# Reading a minibinder interface on an AbiEii/AbiGii toxin family protein

The target is a nucleotidyl transferase of the AbiEii/AbiGii toxin family from an Acidobacteriota bacterium, possibly a single domain of it: MNLQARIDRYRERGFQQLEAEILVLIEESAAALFTAFPDQLILVGGATLVLFYESPRLSRDLGLLASPTNIPRREEVEDVVRSSIQSIAETLGLGQLEFRKDIESPGFVKQWVLANHKALFSIDLTSIGGNVLEIHIVKKAIASAPEKIVATPSANYLLFQKCETFLNRRHVKARDAFDIHLLLSRGAHLDKNLQAHLERR

The starting design is a 79-residue minibinder: MSKKSDKFKFTKKDIEDIKEFFEELKKQAKKKKLTSKKRKKIKEKLKKLRKELKDDNFSDEEVDIFVDVFASYLILLLQ

Computed backbone of the complex, before any changes:
Amino acid sequence: MNLQARIDRYRERGFQQLEAEILVLIEESAAALFTAFPDQLILVGGATLVLFYESPRLSRDLGLLASPTNIPRREEVEDVVRSSIQSIAETLGLGQLEFRKDIESPGFVKQWVLANHKALFSIDLTSIGGNVLEIHIVKKAIASAPEKIVATPSANYLLFQKCETFLNRRHVKARDAFDIHLLLSRGAHLDKNLQAHLERR
Amino acid sequence: MSKKSDKFKFTKKDIEDIKEFFEELKKQAKKKKLTSKKRKKIKEKLKKLRKELKDDNFSDEEVDIFVDVFASYLILLLQ
């Protein structure tokens, strides 16, 4: 699928031009990362909802989980992403991309992808502990490149995570309630195991 | 992140679909016996959700409908 057709698909879903361009860059970045780091990453967060569940909300966070013993370095992630999207960014008139470190801590690394000093999206890499080995993982194909497969939590697990966040985060966010509704409307449900985990938390 | 670019609004069809199934969801949710601690937690969270929706410029009707249905969701999702 050519670049303009990819942007047009997001525009038809109601995204503005820059938002559609950012989503194409996020999609390419995810595809490149899963190719470069096979079996090391799990795609999470709002990007999964936009890419696989037709969310109408823009998420500017490309969220990734990795094992602490097999986690890419920030610079390796930067190199893979820059190599995959720099020419697309130039074709879109965004110029030379800048990558800016925001947070670098033992369990969480965040960096921004910028064009013309304006943040486009972040790449958020979280180290997961042993308990997250119980995540229900599924494989999803990238719509614009069906041979590119990403690992992501199942819709049921995403629903569980959103419910847990909504019930247990100090500050309530309307976006989490909308995401719960979205996932339910797409057929997600909590099985008895997930319900039991939610109730114990 | 801009709140304007991140906001989601229900379509008229979304509201109509929710209304169609609302009474059955409400009946099922009323049959659930939750601890008083869980009921209090849900009530507190729904109060905050109502405030967030009003801050996002949803109409009073949209807020009332979504919060009522969402309450039923939470009650039914918890066991």

The site centers on a helical stretch of the target that includes F166, L167, A174, A177, F178 and H181, with a loop from R169 to K173 running between its helices. The binder meets it mainly through its second and third helices. Every structure here, and every gain, loss or tie, is estimated by computation rather than measured. Each candidate is compared with the baseline, the best design up to that point, and all replacements are in the binder.

## 1. Q79Y

What does Q79Y do at the binder's C-terminus?

The candidate ranks lower. Q79 rests against target Q195 and makes a backbone hydrogen bond to target E199, whereas tyrosine only grazes them. The bulky ring may shift the chain end out of bonding position.

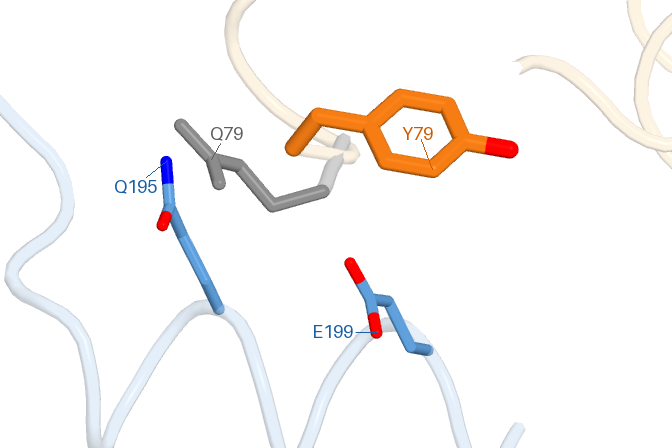
Q79Y is shown near Q195 and E199, with the old side chain gray, the new one orange and target residues blue. Only one of the repeated predictions is pictured each time, with dashes for its possible hydrogen bonds; the text goes by what most predictions agree on, which may be fewer bonds.

## 2. S5N and K45A

How does the design fare with S5N in the N-terminal loop and K45A in helix 2?

It is far less likely to bind, by the model, which cannot place it reliably. S5 only brushes target L58, but K45 lies along target F166, L167 and V172 and hydrogen-bonds to the backbone of F166 and R169. Alanine lacks both that reach and the amino group, making K45A the likelier cause, though neither replacement is tested alone.

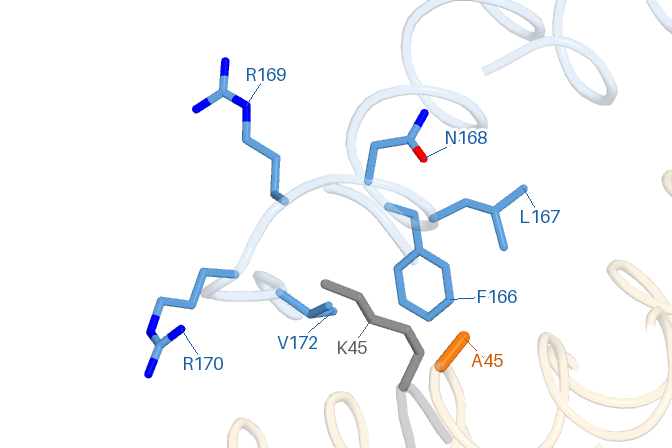
K45A is shown with target F166, L167, N168, R169, R170 and V172.

## 3. L77I and L78T

What follows from L77I and L78T, around the end of helix 3?

The calculation strongly disfavors the pair and finds no dependable binding arrangement. In the baseline, L77 touches target L190 and bonds through its backbone to Q195, while L78 meets target L167 and L198. Both new side chains branch close to the backbone, and threonine adds polarity, so either might fit this leucine-rich patch poorly.

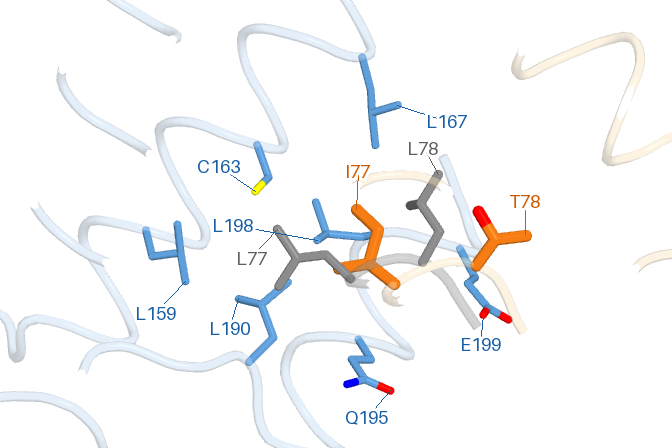
L77I and L78T appear among target residues including L167, L190, Q195 and L198.

## 4. K48Q and F58Y

What happens with K48Q in helix 2 and F58Y in the following loop?

This candidate ranks higher, and both replacements enter the baseline. K48 hydrogen-bonds to the backbone of target R170; Q48 bonds to that of V172 instead, while still lying against V172. Y58 keeps the aromatic contact with target F178. Elsewhere, binder E52 reaches target A174, and binder K45 loses its bond to F166. The gain cannot be assigned to either replacement alone.

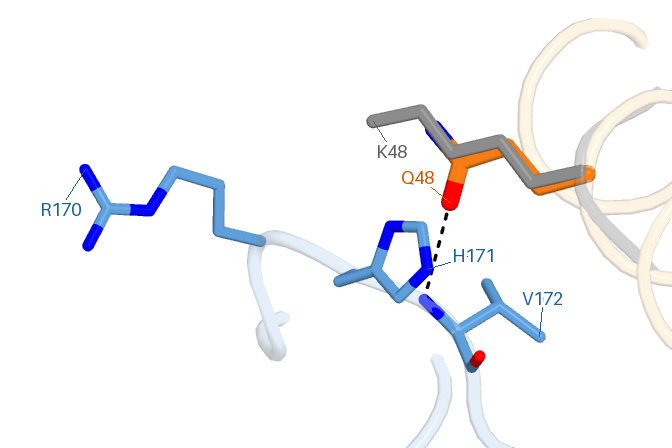
K48Q is shown beside target R170, H171 and V172.

## 5. K38N and L49A

How does helix 2 respond to K38N together with L49A?

Predicted binding is much weaker, and the complex has no trustworthy placement. K38 forms a salt bridge with target E199, which neutral asparagine cannot reproduce. L49 covers target F166, V172, A174 and A177, a nonpolar surface that alanine would probably leave partly bare. Either loss could matter.

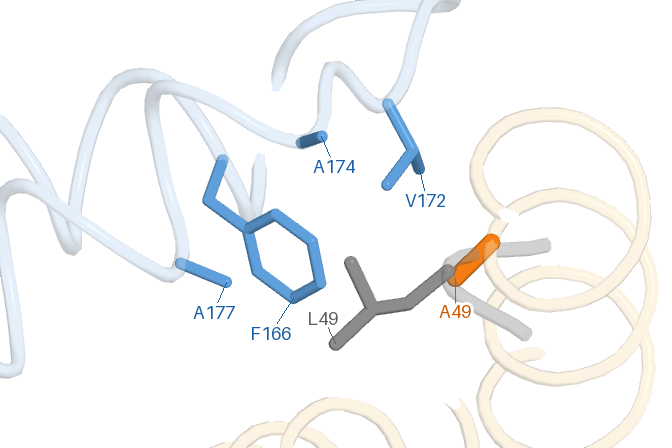
L49A is shown with target F166, V172, A174 and A177.

## 6. Q48N

What is the effect of Q48N, which shortens a helix 2 side chain by one carbon?

The calculation disfavors it. Asparagine still touches target V172 but loses the hydrogen bond to its backbone, suggesting that the amide needs glutamine's reach. Binder K45 regains its bond to target F166, while binder Q79 slips off target Q195.

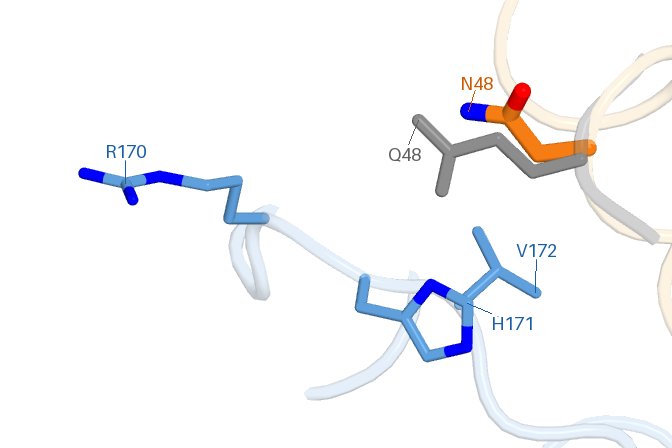
Q48N is shown beside target R170, H171 and V172.

## 7. F8Y

Where does F8Y, in the N-terminal loop, leave the design?

It is predicted to bind more tightly, and Y8 is carried forward. Both rings lie against target P56 and F178, and binder E52 loses contact with target A174. No new bond to the added hydroxyl appears, so the contacts do not explain the gain.

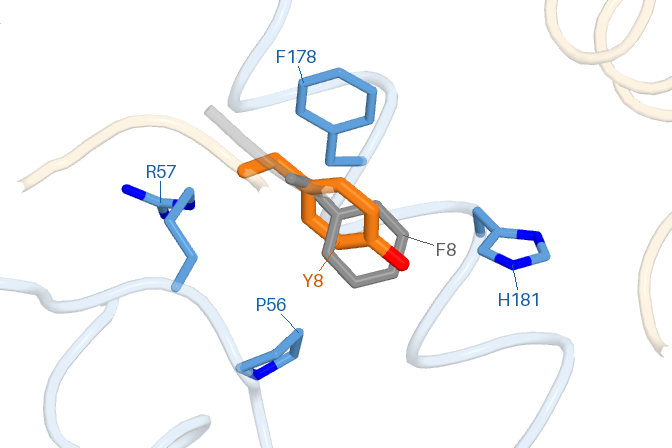
F8Y is shown with target P56, R57, F178 and H181.

## 8. I18F

What comes of placing an aromatic ring in helix 1 with I18F?

The calculation favors it, and F18 joins the baseline. Both residues contact target H181, but a flat ring may offer the histidine a broader surface. Binder K41 also gains a hydrogen bond to target N168, and binder L49 a contact with target F166, so part of the benefit may be indirect.

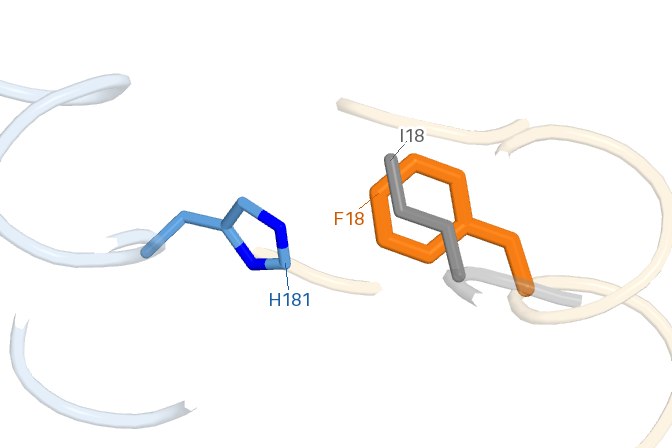
I18F is shown next to target H181.

## 9. L77F

How does a ring fare at the end of helix 3, with L77F?

This design is predicted to bind more weakly. Like leucine, phenylalanine touches target L184 and L190 and keeps the backbone bond to Q195. Binder L78 gains contact with target L167, while binder S5 loses a hydrogen bond to target E19. These shifts offer no clear explanation, though leucine's shape may simply fit better.

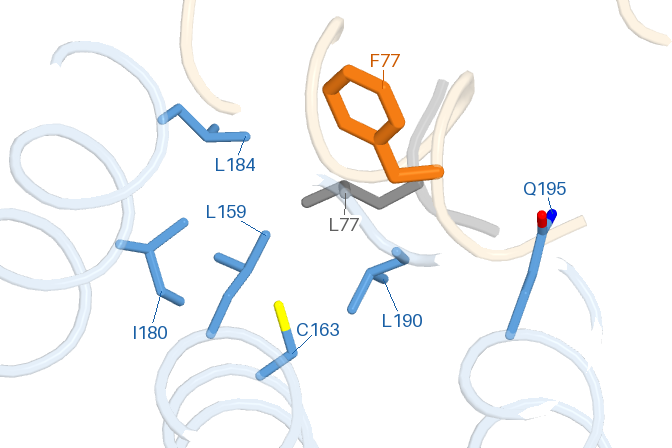
L77F is shown with target L159, C163, I180, L184, L190 and Q195.

## 10. E52D and F70Y

What do E52D in helix 2 and F70Y in helix 3 do together?

They rank far lower, and the model cannot settle on a bound position. Baseline E52 touches target A174, while F70 sits against target F166, A177 and I180. Tyrosine might bury a hydroxyl on this nonpolar surface, but aspartate is shorter than glutamate and less suited to a helix, so it could contribute too.

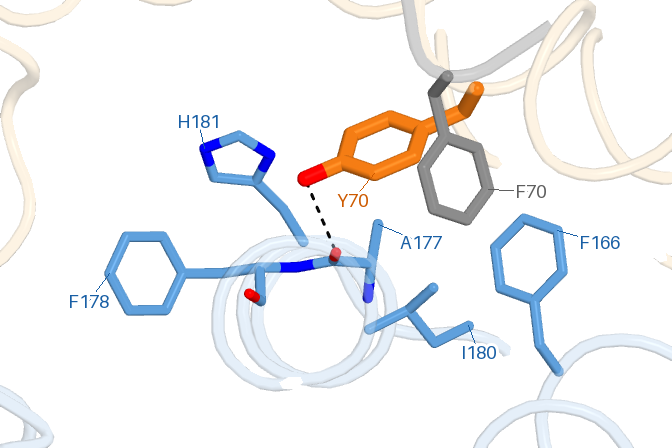
F70Y is shown with target F166, A177, F178, I180 and H181.

## 11. L49I and Q79E

What results from L49I in helix 2 and Q79E at the C-terminus?

Binding becomes far less likely, by the model, and the binder's placement is uncertain. L49 contacts target F166, A174 and A177, and isoleucine redistributes the same bulk toward the backbone. Q79 bonds through its backbone to target E199, which a new negative charge might repel. The two effects cannot be separated.

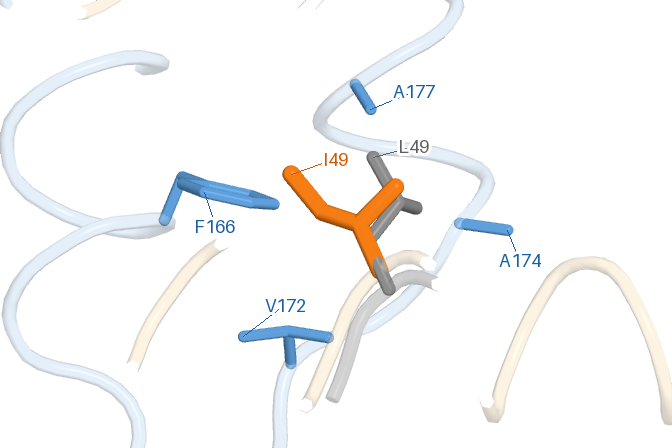
L49I is shown near target F166, V172, A174 and A177, with the variant superimposed on the earlier design's pose.

## 12. Y58K and F70Q

What if two rings give way to polar side chains, through Y58K and F70Q?

The candidate is heavily disfavored by the calculation. Y58 rests on target F178, whereas lysine finds no lasting partner. Q70 touches target A177 and hydrogen-bonds to its backbone, but gives up the contacts F70 makes with F166 and I180. Binder L53 also leaves F178, and binder K45 loses a bond to target L167. The new hydrogen bond and scattered gains elsewhere apparently cannot repay the lost nonpolar coverage.

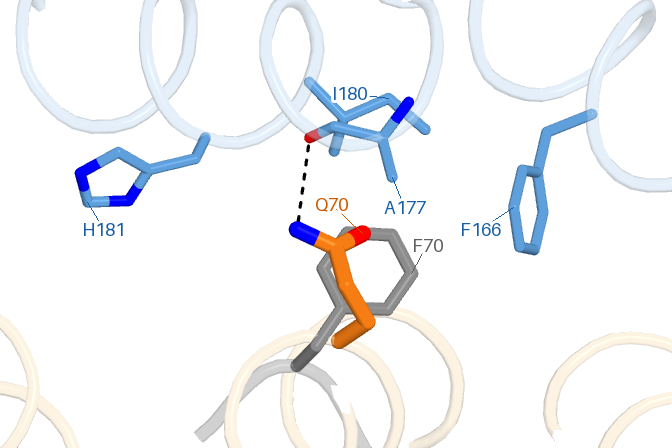
F70Q is shown with target F166, A177, I180 and H181.

## 13. L49V and L53I

How do L49V and L53I, a turn apart in helix 2, affect the design?

It ranks much lower, with no reliably modelled complex. The baseline leucines span target F166, A174 and A177 from position 49, and F178 from position 53. Valine and isoleucine stay nonpolar, but their early branching may disturb the helix or its fit.

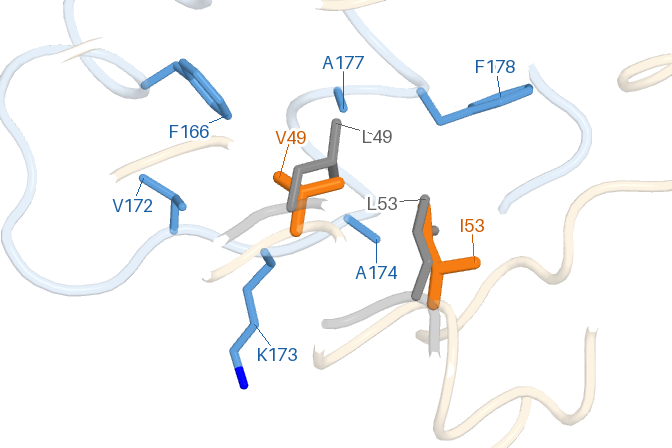
L49V and L53I appear with target residues including F166, A174, A177 and F178.

## 14. K41L

What does exchanging charge for a nonpolar group in helix 2, with K41L, achieve?

The ranking is about the same, so the baseline keeps K41. Lysine lies against target L167 and hydrogen-bonds to N168; leucine only skims L167. Binder L78 gains contact with L167, perhaps compensating, and the N168 bond appears dispensable.

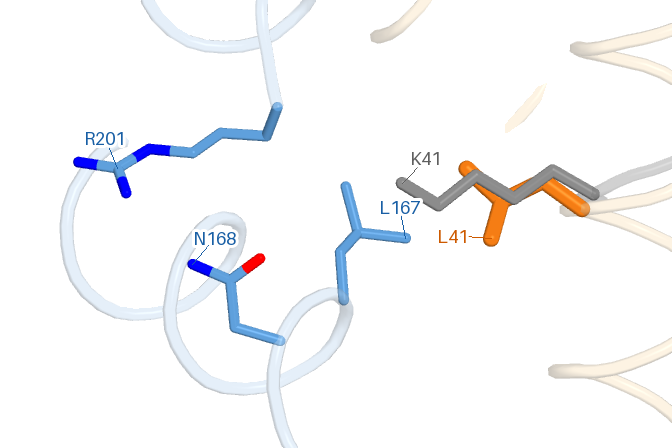
K41L is shown with target L167, N168 and R201.

## 15. K7A

What happens when K7A trims a side chain in the N-terminal loop?

Predicted binding hardly changes, and K7 stays. Neither residue keeps a consistent contact with the target. Binder S5 loses its bond to target E19 without evident cost.

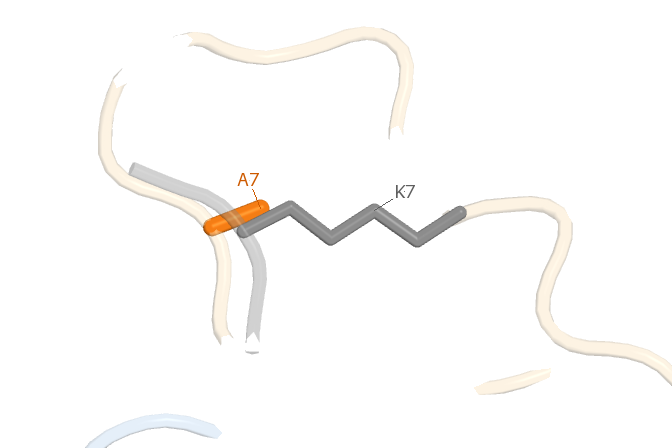
K7A is shown with no target residue close enough to draw.

## 16. Y8M and Y73E

What follows when Y8M in the N-terminal loop accompanies Y73E in helix 3?

The pair is predicted to bind more tightly and becomes the baseline. M8 retains the contacts with target P56 and F178. E73, like tyrosine, hydrogen-bonds to target H181 and lies against H181 and L184, and its carboxylate may suit the histidine well.

Elsewhere, binder S5 trades its bond to target E19 for a backbone bond to R57, binder D6 forms a salt bridge with target R175, and binder L74 reaches target L167. Flexible methionine might let the loop settle differently, but neither replacement can be credited alone.

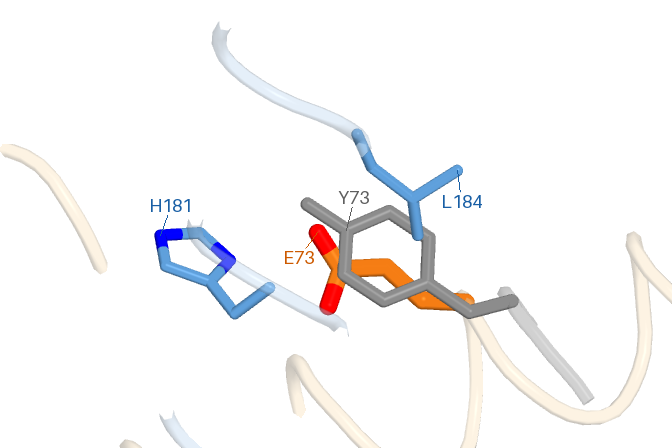
Y73E is shown with target H181 and L184.

## 17. K7R

What does K7R, which keeps the loop's positive charge, do?

The calculation has no real preference, and lysine remains. Either side chain makes only glancing contact with target R57 and F178. Binder D6 gains a salt bridge with R57, with no clear benefit.

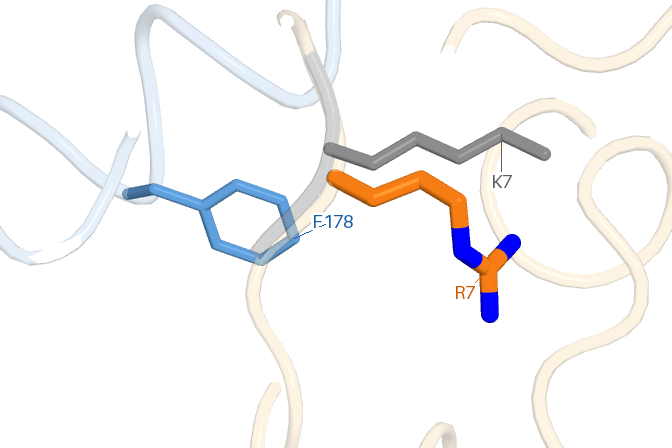
K7R is shown near target F178.

## 18. S5F

How does the N-terminal loop take the larger side chain of S5F?

The candidate ranks about level with the baseline, which keeps S5. Serine's backbone bond to target R57 gives way to ring contacts with target L58 and R60, plausibly an even exchange.

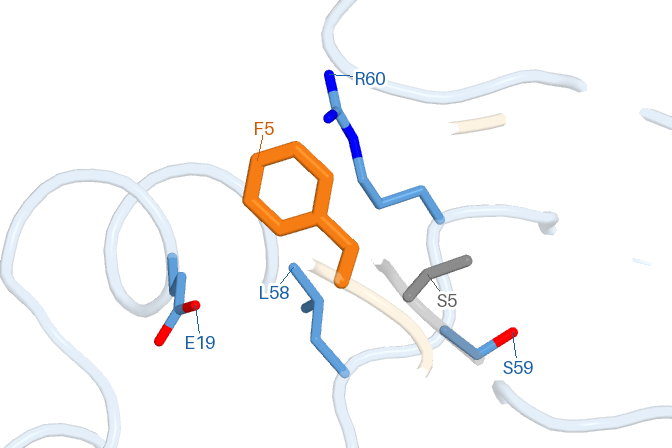
S5F is shown with target E19, L58, S59 and R60.

## What this target wants from a binder

The best design is candidate 16, carrying F8M, I18F, K48Q, F58Y and Y73E relative to the start. It ranks far above the starting design, and its interface is predicted with confidence.

Its sequence is: MSKKSDKMKFTKKDIEDFKEFFEELKKQAKKKKLTSKKRKKIKEKLKQLRKELKDDNYSDEEVDIFVDVFASELILLLQ

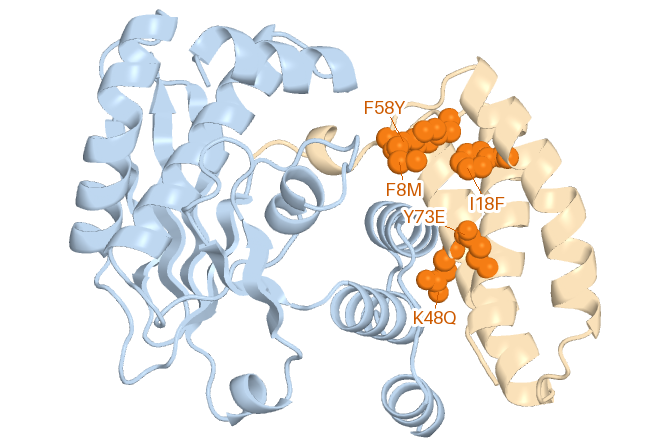
The whole final complex shows the target in pale blue, the binder in pale orange and side chains that differ from the start as orange spheres.

The predictions favor a nonpolar core, with binder L49, F66, F70 and L74 covering the surface around target F166, A174 and A177, and binder M8, F10, L53 and Y58 gathered around target F178. Every candidate altering L49 or F70 ranks far lower, although each carries a second replacement. At target H181, they favor phenylalanine at binder position 18 and accept glutamate as the hydrogen-bonding partner at 73.

Along the target's loop, the preferred binder side chains are long and polar: K45 and Q48 both reach backbone groups. Near the binder's C-terminus, leucine is favored over phenylalanine at 77, and glutamine over tyrosine at 79. Binder positions 5, 7 and 41 tolerate the single replacements tried.

The calculations argue against shortening Q48 or placing rings at 77 or 79. Less certainly, since the evidence comes from pairs, they argue against trimming K45, swapping interface leucines for smaller or early-branching residues, and adding polar groups at 70.